Biochemist: This site sets a mixed chemical problem. A greasy patch of I71, L96 and W99 lies among charges of both signs: R47, R48 and R97 on one side of the ledger, D68, E74 and D98 on the other. A binder has to cover the grease without leaving the charges unanswered. The target is a DUF6968 domain-containing protein from Alphaproteobacteria, and the binder is an 89-residue miniprotein.
Target sequence: MDDRFVIRRTFNVDGQKVGCRFSRPKAEGQSYFCRYEIEWPEGTSSRRVGGVDEVQALLLAMQTAHTDLLIAREHDGRQVTFDNRQSLGLPVANALRDWDPDNTF
Starting binder: SEKERYKRRIKEELERHLALLKSAKKRAKKQGSEEAREHAKELAVLIEKAEKVIAEFEAEEEVTEEVEDRAFNKMQGILAGEDSFPFLQ

A model of the two together, with the target as the first chain:
């Protein structure tokens, strides 16, 4: 993996520390891509997210990582917190605003 | 085959995103407020779009990294509420 990870947050998932990291967005063709990785106990997930510029790619990657954490909470029954809070402090997808209603950054 | 397992794994991930939208709609309908009813109507439209993304993905004969990226970027745009977001080139 050639991505340069520059931004990190640690979540608590069922009492375990789970790292979430974001790459420096980089241009590829007509788009920019940001890779995020979530270091689940069962294995690190990794996905890249595109945007029209560096800012959008980063914001959408953060929003996508937030969605993955919500899926873990709602479908896998995991207890997911950040700094002992239910609100995860990442950009919430507008469609999913009810799943993190107290979200502050 | 390995290719079929890869495609199935990606489809399952897309379906988990769709399921979250469906659960959000169900929760909004139970709330009963005017705002919640409007949110449920928005979610119904987004669910249809997400189902179309999954159907288009299923129709792909070969799942490359580009095909996978395109499907998830479309799904992410749906969740953001911005259907016209640029997708992976």
């Amino acid at each position: 993996m050639d991505d340069r990870f520059v931004i990190r947050r640690t979540f608590n998932v069922d009492g375990q520390k789970v790292g979430c990291r974001f790459s420096r967005p980089k241009a590829e063709g007509q788009s920019y891509f940001c890779r995020y990785e979530i270091e689940w106990p069962e294995g690190t997930s990794s996905r890249r997210v595109g945007g029209v510029d560096e800012v959008q790619a980063l914001l959408l990657a953060m929003q996508t990582a937030h969605t993955d954490l919500l899926i873990a909470r709602e479908h896998d029954g995991r207890q997911v917190t950040f700094d002992n809070r239910q609100s995860l402090g990442l950009p919430v997808a507008n469609a999913l605003r009810d799943w993190d209603p107290d979200n502050t950054f | 085959s390995e290719k079929e397992r890869y495609k199935r794994r990606i489809k399952e991930e897309l379906e988990r995103h769709l399921a979250l939208l469906k659960s959000a709609k169900k929760r909004a309908k139970k709330q009963g407020s005017e705002e919640a009813r409007e949110h449920a109507k928005e979610l119904a439209v987004l669910i249809e779009k997400a189902e179309k993304v999954i159907a288009e993905f299923e129709a792909e004969e070969e799942v490359t990294e580009e095909v996978e990226d395109r499907a998830f970027n479309k799904m992410q745009g749906i969740l953001a509420g911005e259907d016209s977001f640029p997708f992976l080139q």

Structural biologist: Both the structures and the effects we discuss are computed, not measured: each effect rests on how a structure prediction model scores the interface. In the starting model, the binder's helix 1 lays L20 over I71, L96 and W99, while E13 pairs with the target's R47. Helix 2 reaches R97 through H39 and E42. Helix 3 sets D69 against R48 and L79 against L96, and a C-terminal loop follows.

Biochemist: The first step makes two replacements in helix 1, R16Q and L21E. How would binding to the target shift?

Structural biologist: It would probably weaken, so the start remains the best design so far. R16 lies along the target's I71 and forms a salt bridge with D76; Q16 keeps I71 but loses the bridge. L21, at the edge of A95 and L96, becomes a charged residue that only grazes L96. The likely reason is lost charge pairing and greasy contact, though the two can't be separated.

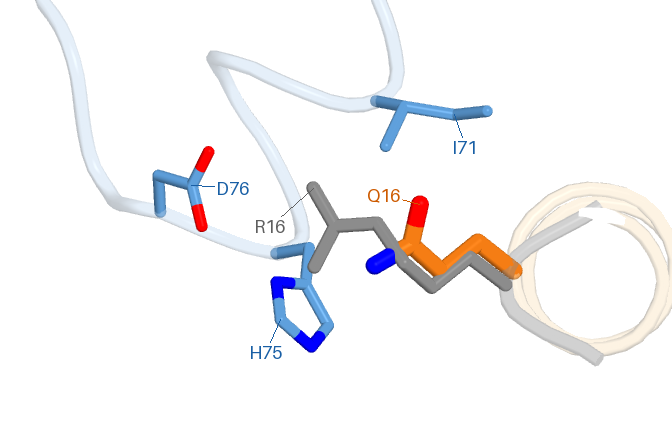
Close-up of R16Q with target residues I71, H75 and D76; old side chain gray, new one orange, target blue. Dashes in these pictures mark polar contacts in a single prediction; some don't hold up in repeat predictions, and the text doesn't count them.

Biochemist: Next, S23D and R27W in helix 1 with H39N and E42D in helix 2. Could you give me your verdict: a help, a hindrance, or neither?

Structural biologist: A large hindrance, by prediction, and the start stays in place. D23 still meets W99, but W27 gives up R27's hydrogen bond to the backbone of D98 and its contact with W99. N39 and D42 both lose R97, which H39 and E42 had held. Shorter side chains in helix 2 may simply not reach, but four changes share the blame.

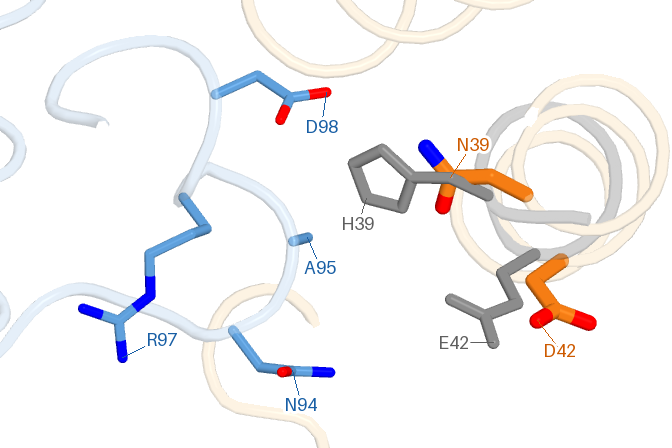
Close-up of H39N and E42D with target residues N94, A95, R97 and D98.

Biochemist: Tag this variant better, worse or tie: S23T and R27D in helix 1, F72Q and A80T in helix 3.

Structural biologist: Much worse, as modelled; the start is kept. T23 still touches W99, and Q72 stays on R47 with an added hydrogen bond. T80 gains one to Q63. D27, however, has only a marginal contact with W99 and no longer bonds to D98's backbone. Reversing the charge at 27 is a plausible cause, not an isolated one.

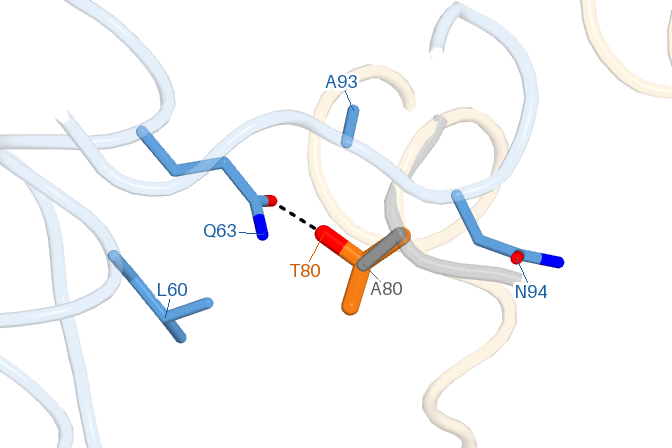
Close-up of A80T with target residues L60, Q63, A93 and N94.

Biochemist: Now imagine a version that differs from the best design so far by S23A in helix 1, Q76M and L79I in helix 3, and S84D in the loop. How would its affinity compare?

Structural biologist: Higher affinity, by prediction, so all four replacements are carried forward. A23 keeps the contact with W99. M76 settles against T64 and T67, where Q76 made only slight contacts. I79 holds L96 but drops T67 and the backbone pairing with N94 and A95, and residue 84 touches nothing before or after. The greasier side chain at 76 may contribute, but nothing here isolates it.

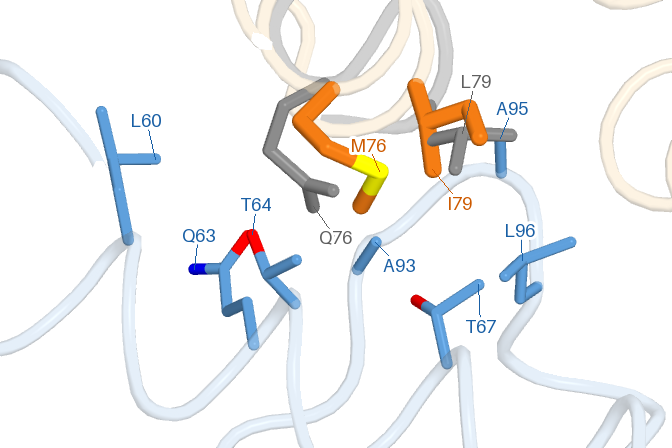
Close-up of L79I and Q76M with target residues L60, Q63, T64, T67, A93, A95 and L96.

Biochemist: Is the variant with E13S in helix 1 and I79M in helix 3 a stronger or weaker binder than the best design so far?

Structural biologist: Far weaker, the model suggests, and it is set aside. E13 has a salt bridge with R47; S13 merely brushes that arginine. M79 stays on L96 and even regains backbone hydrogen bonds with N94 and A95. The missing charge at 13 is the clearer loss, though the pair was changed together.

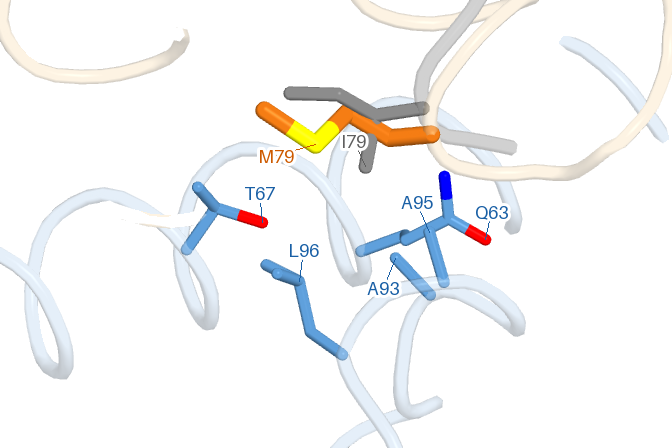
Close-up of I79M with target residues Q63, T67, A93, A95 and L96.

Biochemist: How would binding shift if the binder took on R16L in helix 1, L43Y in helix 2, and D69Q and I79V in helix 3?

Structural biologist: It would likely weaken a great deal, so the best design is unchanged. L16 keeps I71 and H75 but not the salt bridge to D76. Y43 remains on A95 and adds a hydrogen bond to its backbone. Q69 swaps a salt bridge with R48 for a hydrogen bond to that residue's backbone, while V79 still covers L96. Two lost charge pairs are a reasonable explanation.

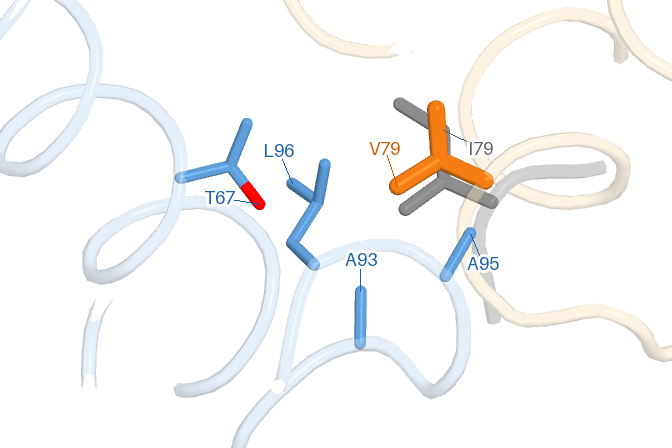
Close-up of I79V with target residues T67, A93, A95 and L96.

Biochemist: Your verdict on L20V in helix 1, H39W and L43V in helix 2, and E82N in the loop: a help, a hindrance, or neither?

Structural biologist: A hindrance, as predicted, and not adopted. L20 spans E74, L96 and W99; V20 reaches I71 and L96 only. W39 keeps A95 and R97 and adds N94, but V43 loses A95. N82, like E82, stays at the fringe near L60. Trimming two leucines probably costs greasy cover.

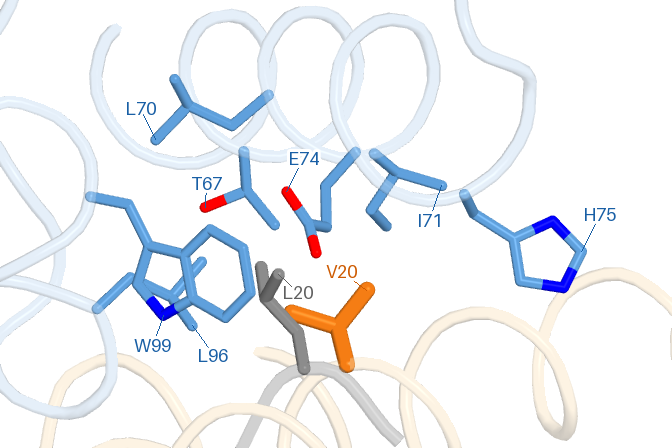
Close-up of L20V with target residues T67, L70, I71, E74, H75, L96 and W99.

Biochemist: Better, worse or tie: H17K in helix 1 with F72Q and G77A in helix 3?

Structural biologist: Better, by prediction, so this trio joins the best design so far. H17 rests on I71; K17 moves to T67 and sits near R47, a like charge. Q72 keeps F72's contact with R47, and residue 77 touches nothing either way. The contacts don't explain the gain, and no single replacement can claim it.

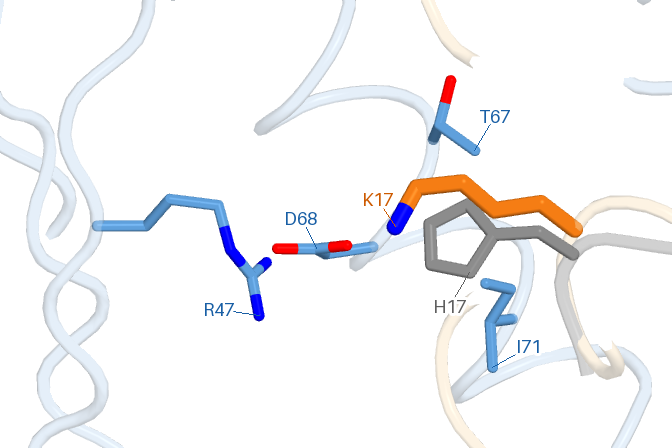
Close-up of H17K with target residues R47, T67, D68 and I71.

Biochemist: Take the best design so far and change only H39F in helix 2 and D83E in the loop. How would its affinity compare?

Structural biologist: Roughly unchanged, on the model's estimate, so the pair is not carried forward. H39 has a hydrogen bond to D98; F39 gives that up and lies against A95 instead. Residue 83 has no steady contact in either version. One polar contact traded for a greasy one may roughly balance.

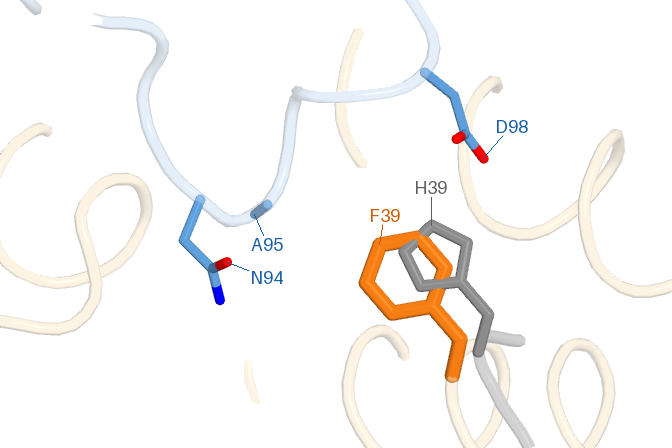
Close-up of H39F with target residues N94, A95 and D98.

Biochemist: Is the variant with A23Y in helix 1 and F87K in the loop a stronger or weaker binder?

Structural biologist: Much weaker, as computed; the best design holds. Y23 covers W99 and adds H75, so contact alone doesn't condemn it. F87, by contrast, lies over G50, G51 and V52, and K87 loses all three. Swapping a greasy ring for a charge there is a likely cost, but Y23's bulk could matter too.

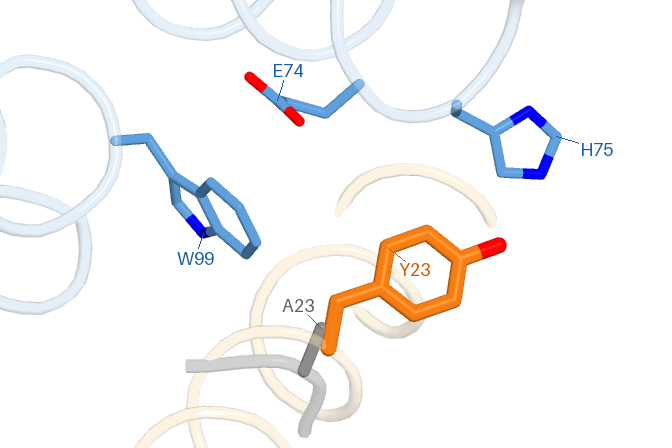
Close-up of A23Y with target residues E74, H75 and W99.

Biochemist: How would binding to the target shift with K17Q and R27V, both in helix 1?

Structural biologist: It would probably weaken sharply, so both are dropped. K17 touches T67; Q17 has only faint contacts with R47 and I71. V27 remains on W99, as R27 was. Elsewhere, H39 loses D98. Removing two positive charges may matter, although K17 has no acidic partner in the model.

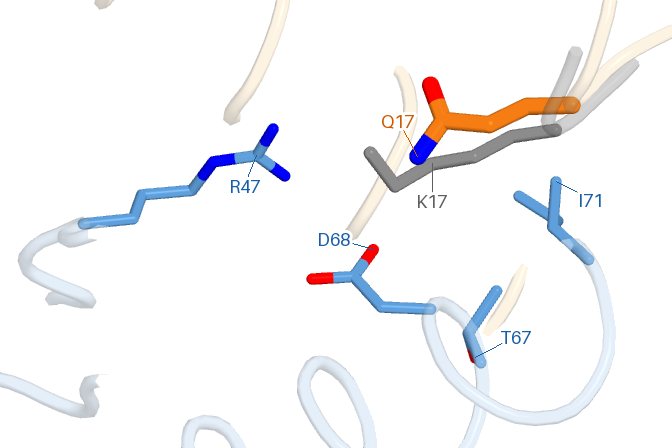
Close-up of K17Q with target residues R47, T67, D68 and I71.

Biochemist: And your verdict on K17R and A23S in helix 1 with A80S in helix 3: a help, a hindrance, or neither?

Structural biologist: A serious hindrance, the prediction says, and the best design stands. That is puzzling, because R17 gains a salt bridge with D68 and a hydrogen bond to Y36. S23 still meets W99, and S80 keeps A80's light contacts. H39's bond to D98 disappears, but the contacts don't account for so large a drop.

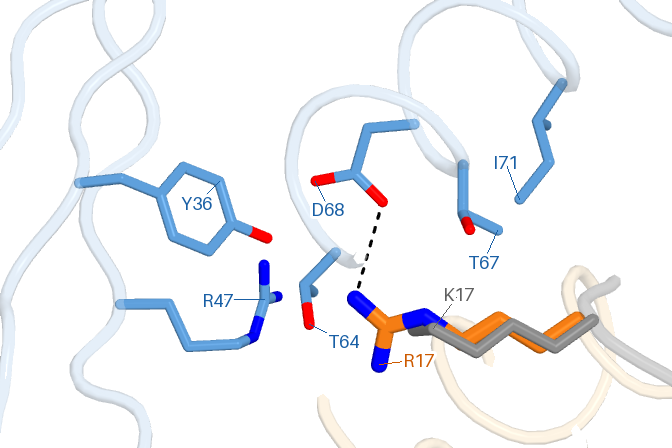
Close-up of K17R with target residues Y36, R47, T64, T67, D68 and I71.

Biochemist: Tag this one better, worse or tie: K17E in helix 1, E65D and D69V in helix 3.

Structural biologist: Worse, by prediction, and left out. E17 takes up a salt bridge with R47, but E13 loses its own, and E17 also sits near the like-charged D68. D65 gains a salt bridge with R48 just as V69 gives one up, keeping only contact with R48 and F33. The charge pairs seem to be reshuffled rather than added.

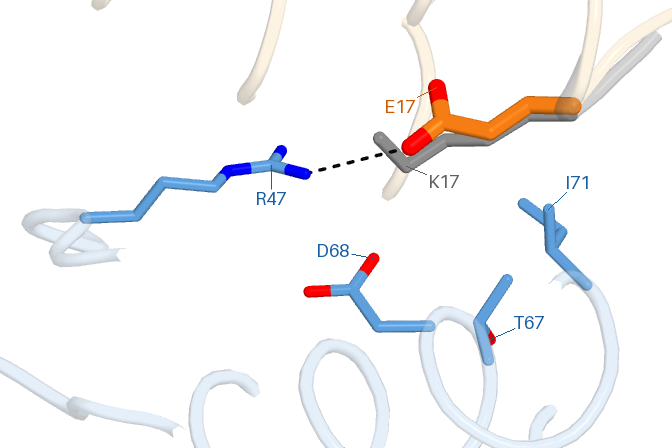
Close-up of K17E with target residues R47, T67, D68 and I71.

Biochemist: Imagine the best design so far with K17Y in helix 1 and M76L in helix 3. How would its affinity compare?

Structural biologist: Far lower, by the model's reckoning, so nothing changes. Y17 looks rich in contacts: hydrogen bonds to R47 and D68, plus T67 and I71. L76 keeps T64 and adds V49 but loses Q63 and T67. The shorter reach at 76 may hurt, yet the contacts leave much of the drop unexplained.

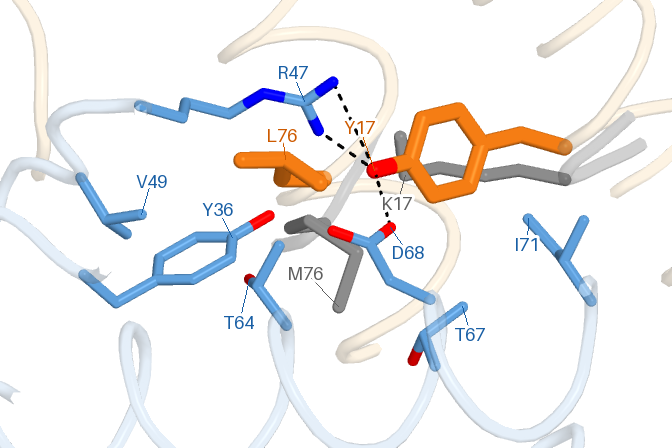
Close-up of K17Y and M76L with target residues Y36, R47, V49, T64, T67, D68 and I71.

Biochemist: Stronger or weaker: A19G and L21F in helix 1, E65K in helix 3, F87H in the loop?

Structural biologist: Much weaker, as predicted, and not kept. G19 grazes H75, where A19 touched nothing, and F21 leans more firmly on L96. K65 brings a positive charge near R47, whereas E65 lightly touched R48; D69 also loses its salt bridge with R48. H87 keeps G51 and V52 but not G50. The misplaced charge at 65 is a plausible contributor among four.

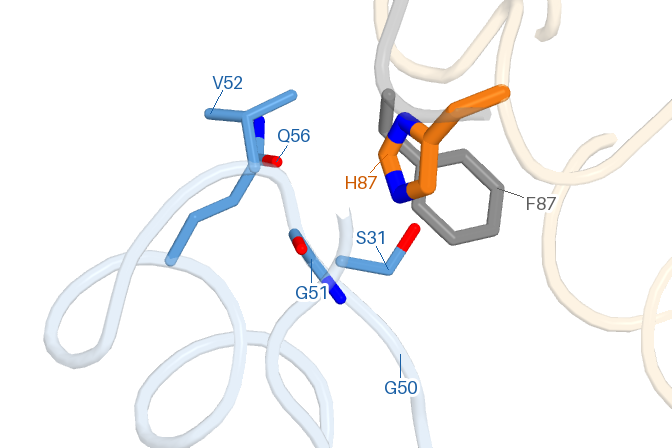
Close-up of F87H with target residues S31, G50, G51, V52 and Q56.

Biochemist: How would binding shift with L20I in helix 1 and D69G, I79P and A80Q in helix 3?

Structural biologist: It would likely weaken severely, and the best design is retained. The model can't place this variant reliably, so its new contacts can't be read. What is at stake is clear: L20 on I71, E74 and L96, D69 paired with R48, I79 on A93 and L96, and A80 lightly touching Q63 and its neighbors. Glycine and proline both tend to disrupt helices, a likely problem for helix 3.

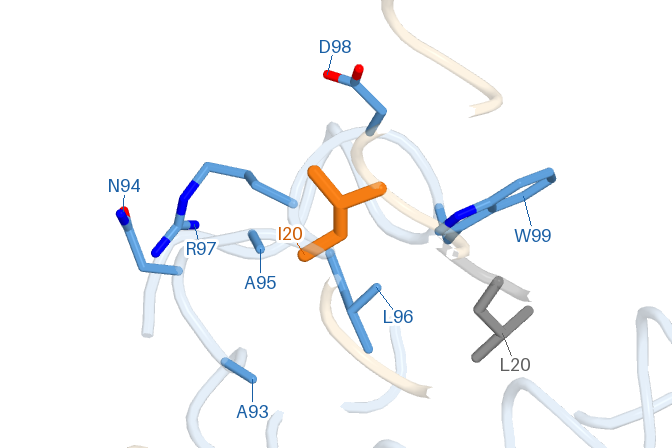
Close-up of L20I, the variant laid onto the earlier design's pose, with target residues A93, N94, A95, L96, R97, D98 and W99.

Biochemist: Your verdict on R16H and K17R in helix 1 with Q72W and I79V in helix 3: a help, a hindrance, or neither?

Structural biologist: A marked hindrance, in the model's view, so all four are dropped. H16 keeps I71 and H75 and adds a hydrogen bond to H75. R17 holds T67, reaches I71 and pairs with D68, and W72 stays on R47 as Q72 did. V79 keeps L96 but loses A93 and the backbone bonds to N94 and A95. The smaller side chain at 79 may loosen that edge.

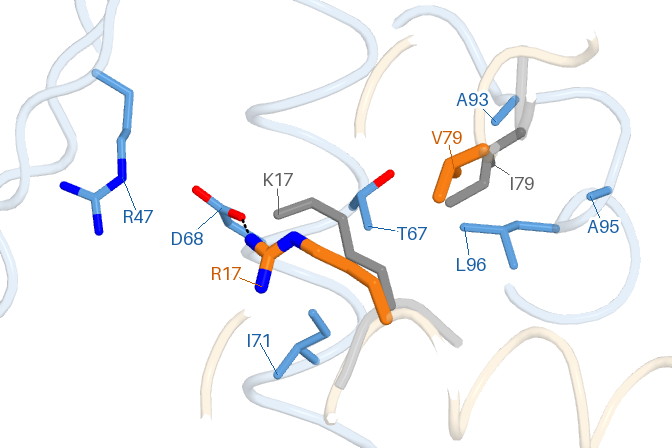
Close-up of I79V and K17R with target residues R47, T67, D68, I71, A93, A95 and L96.

Biochemist: Better, worse or tie: H39F and L46V, both in helix 2?

Structural biologist: Better, as predicted, and both are carried forward. F39 replaces H39's hydrogen bond to D98 with contact against R97 and D98. V46 rests on A95, which L46 only skimmed, and E42 now pairs with R97 and bonds to N94. H39F came out level alongside D83E, so L46V or the combination may matter, but neither is isolated.

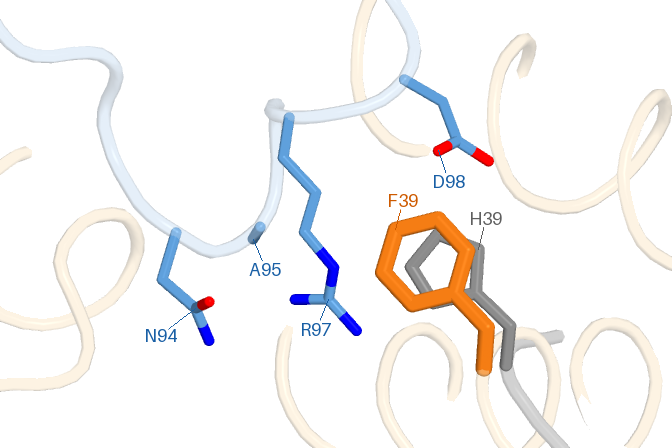
Close-up of H39F with target residues N94, A95, R97 and D98.

Biochemist: Now E13Y, L20V and L21E, all in helix 1. How would the affinity compare with the best design so far?

Structural biologist: Much lower, by prediction, so the best design is untouched. Y13 lies on R47 and bonds to D68 but can't replace E13's salt bridge. V20 loses E74, and E21 trades L96 for a faint touch on A95. The whole binder also shifts in the model, and A23 comes away from W99. Less charge pairing and less grease in helix 1 would fit that.

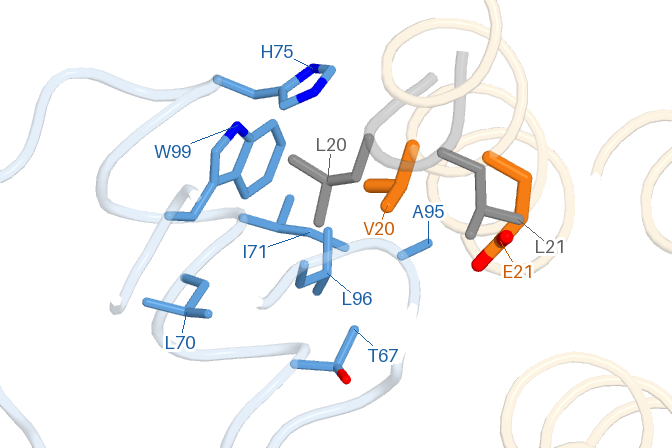
Close-up of L20V and L21E with target residues T67, L70, I71, H75, A95, L96 and W99.

Biochemist: So which design ends up on top?

Structural biologist: The one from the H39F and L46V step, predicted to bind far better than the start. It also carries H17K, S23A, F72Q, Q76M, G77A, L79I and S84D.
Final binder: SEKERYKRRIKEELERKLALLKAAKKRAKKQGSEEAREFAKELAVVIEKAEKVIAEFEAEEEVTEEVEDRAQNKMMAIIAGEDDFPFLQ

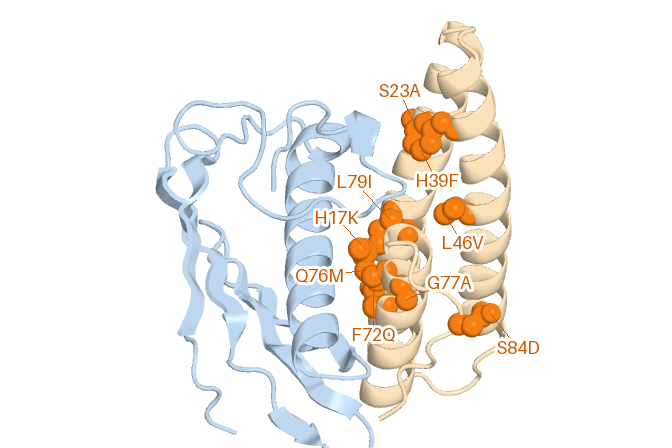
The whole final complex, target pale blue and binder pale orange, with side chains that differ from the start as orange spheres.

Biochemist: What does this target want from a binder, then?

Structural biologist: The predictions favor a greasy core edged with well-placed charges. In helix 1, keep leucine at 20 and 21 to cover I71, L96 and W99; every variant that changed either one fares worse, always in company. Keep 23 small: alanine sits in the best design, while the tyrosine, aspartate and threonine variants all fall short. Keep E13 for R47, and arginine at 16 and 27. Lysine at 17 is favored over Q, R, E and Y, for reasons the contacts don't show.

In helix 2, E42 suits R97, L43 and V46 cover A95, and a phenylalanine at 39 is tolerated or better. In helix 3, D69 answers R48, methionine at 76 suits the threonines at 64 and 67, and isoleucine at 79 suits L96. In the loop, F87 belongs against the glycines at 50 and 51.

Avoid removing the acids that face the arginines, putting charge into the greasy positions, or placing helix breakers in helix 3. Treat new contacts with caution too, since several variants gain them and are still predicted to bind worse. Because replacements were always made in groups, each of these lessons is a lean, not a proof, and only an experiment can show whether any of these designs binds.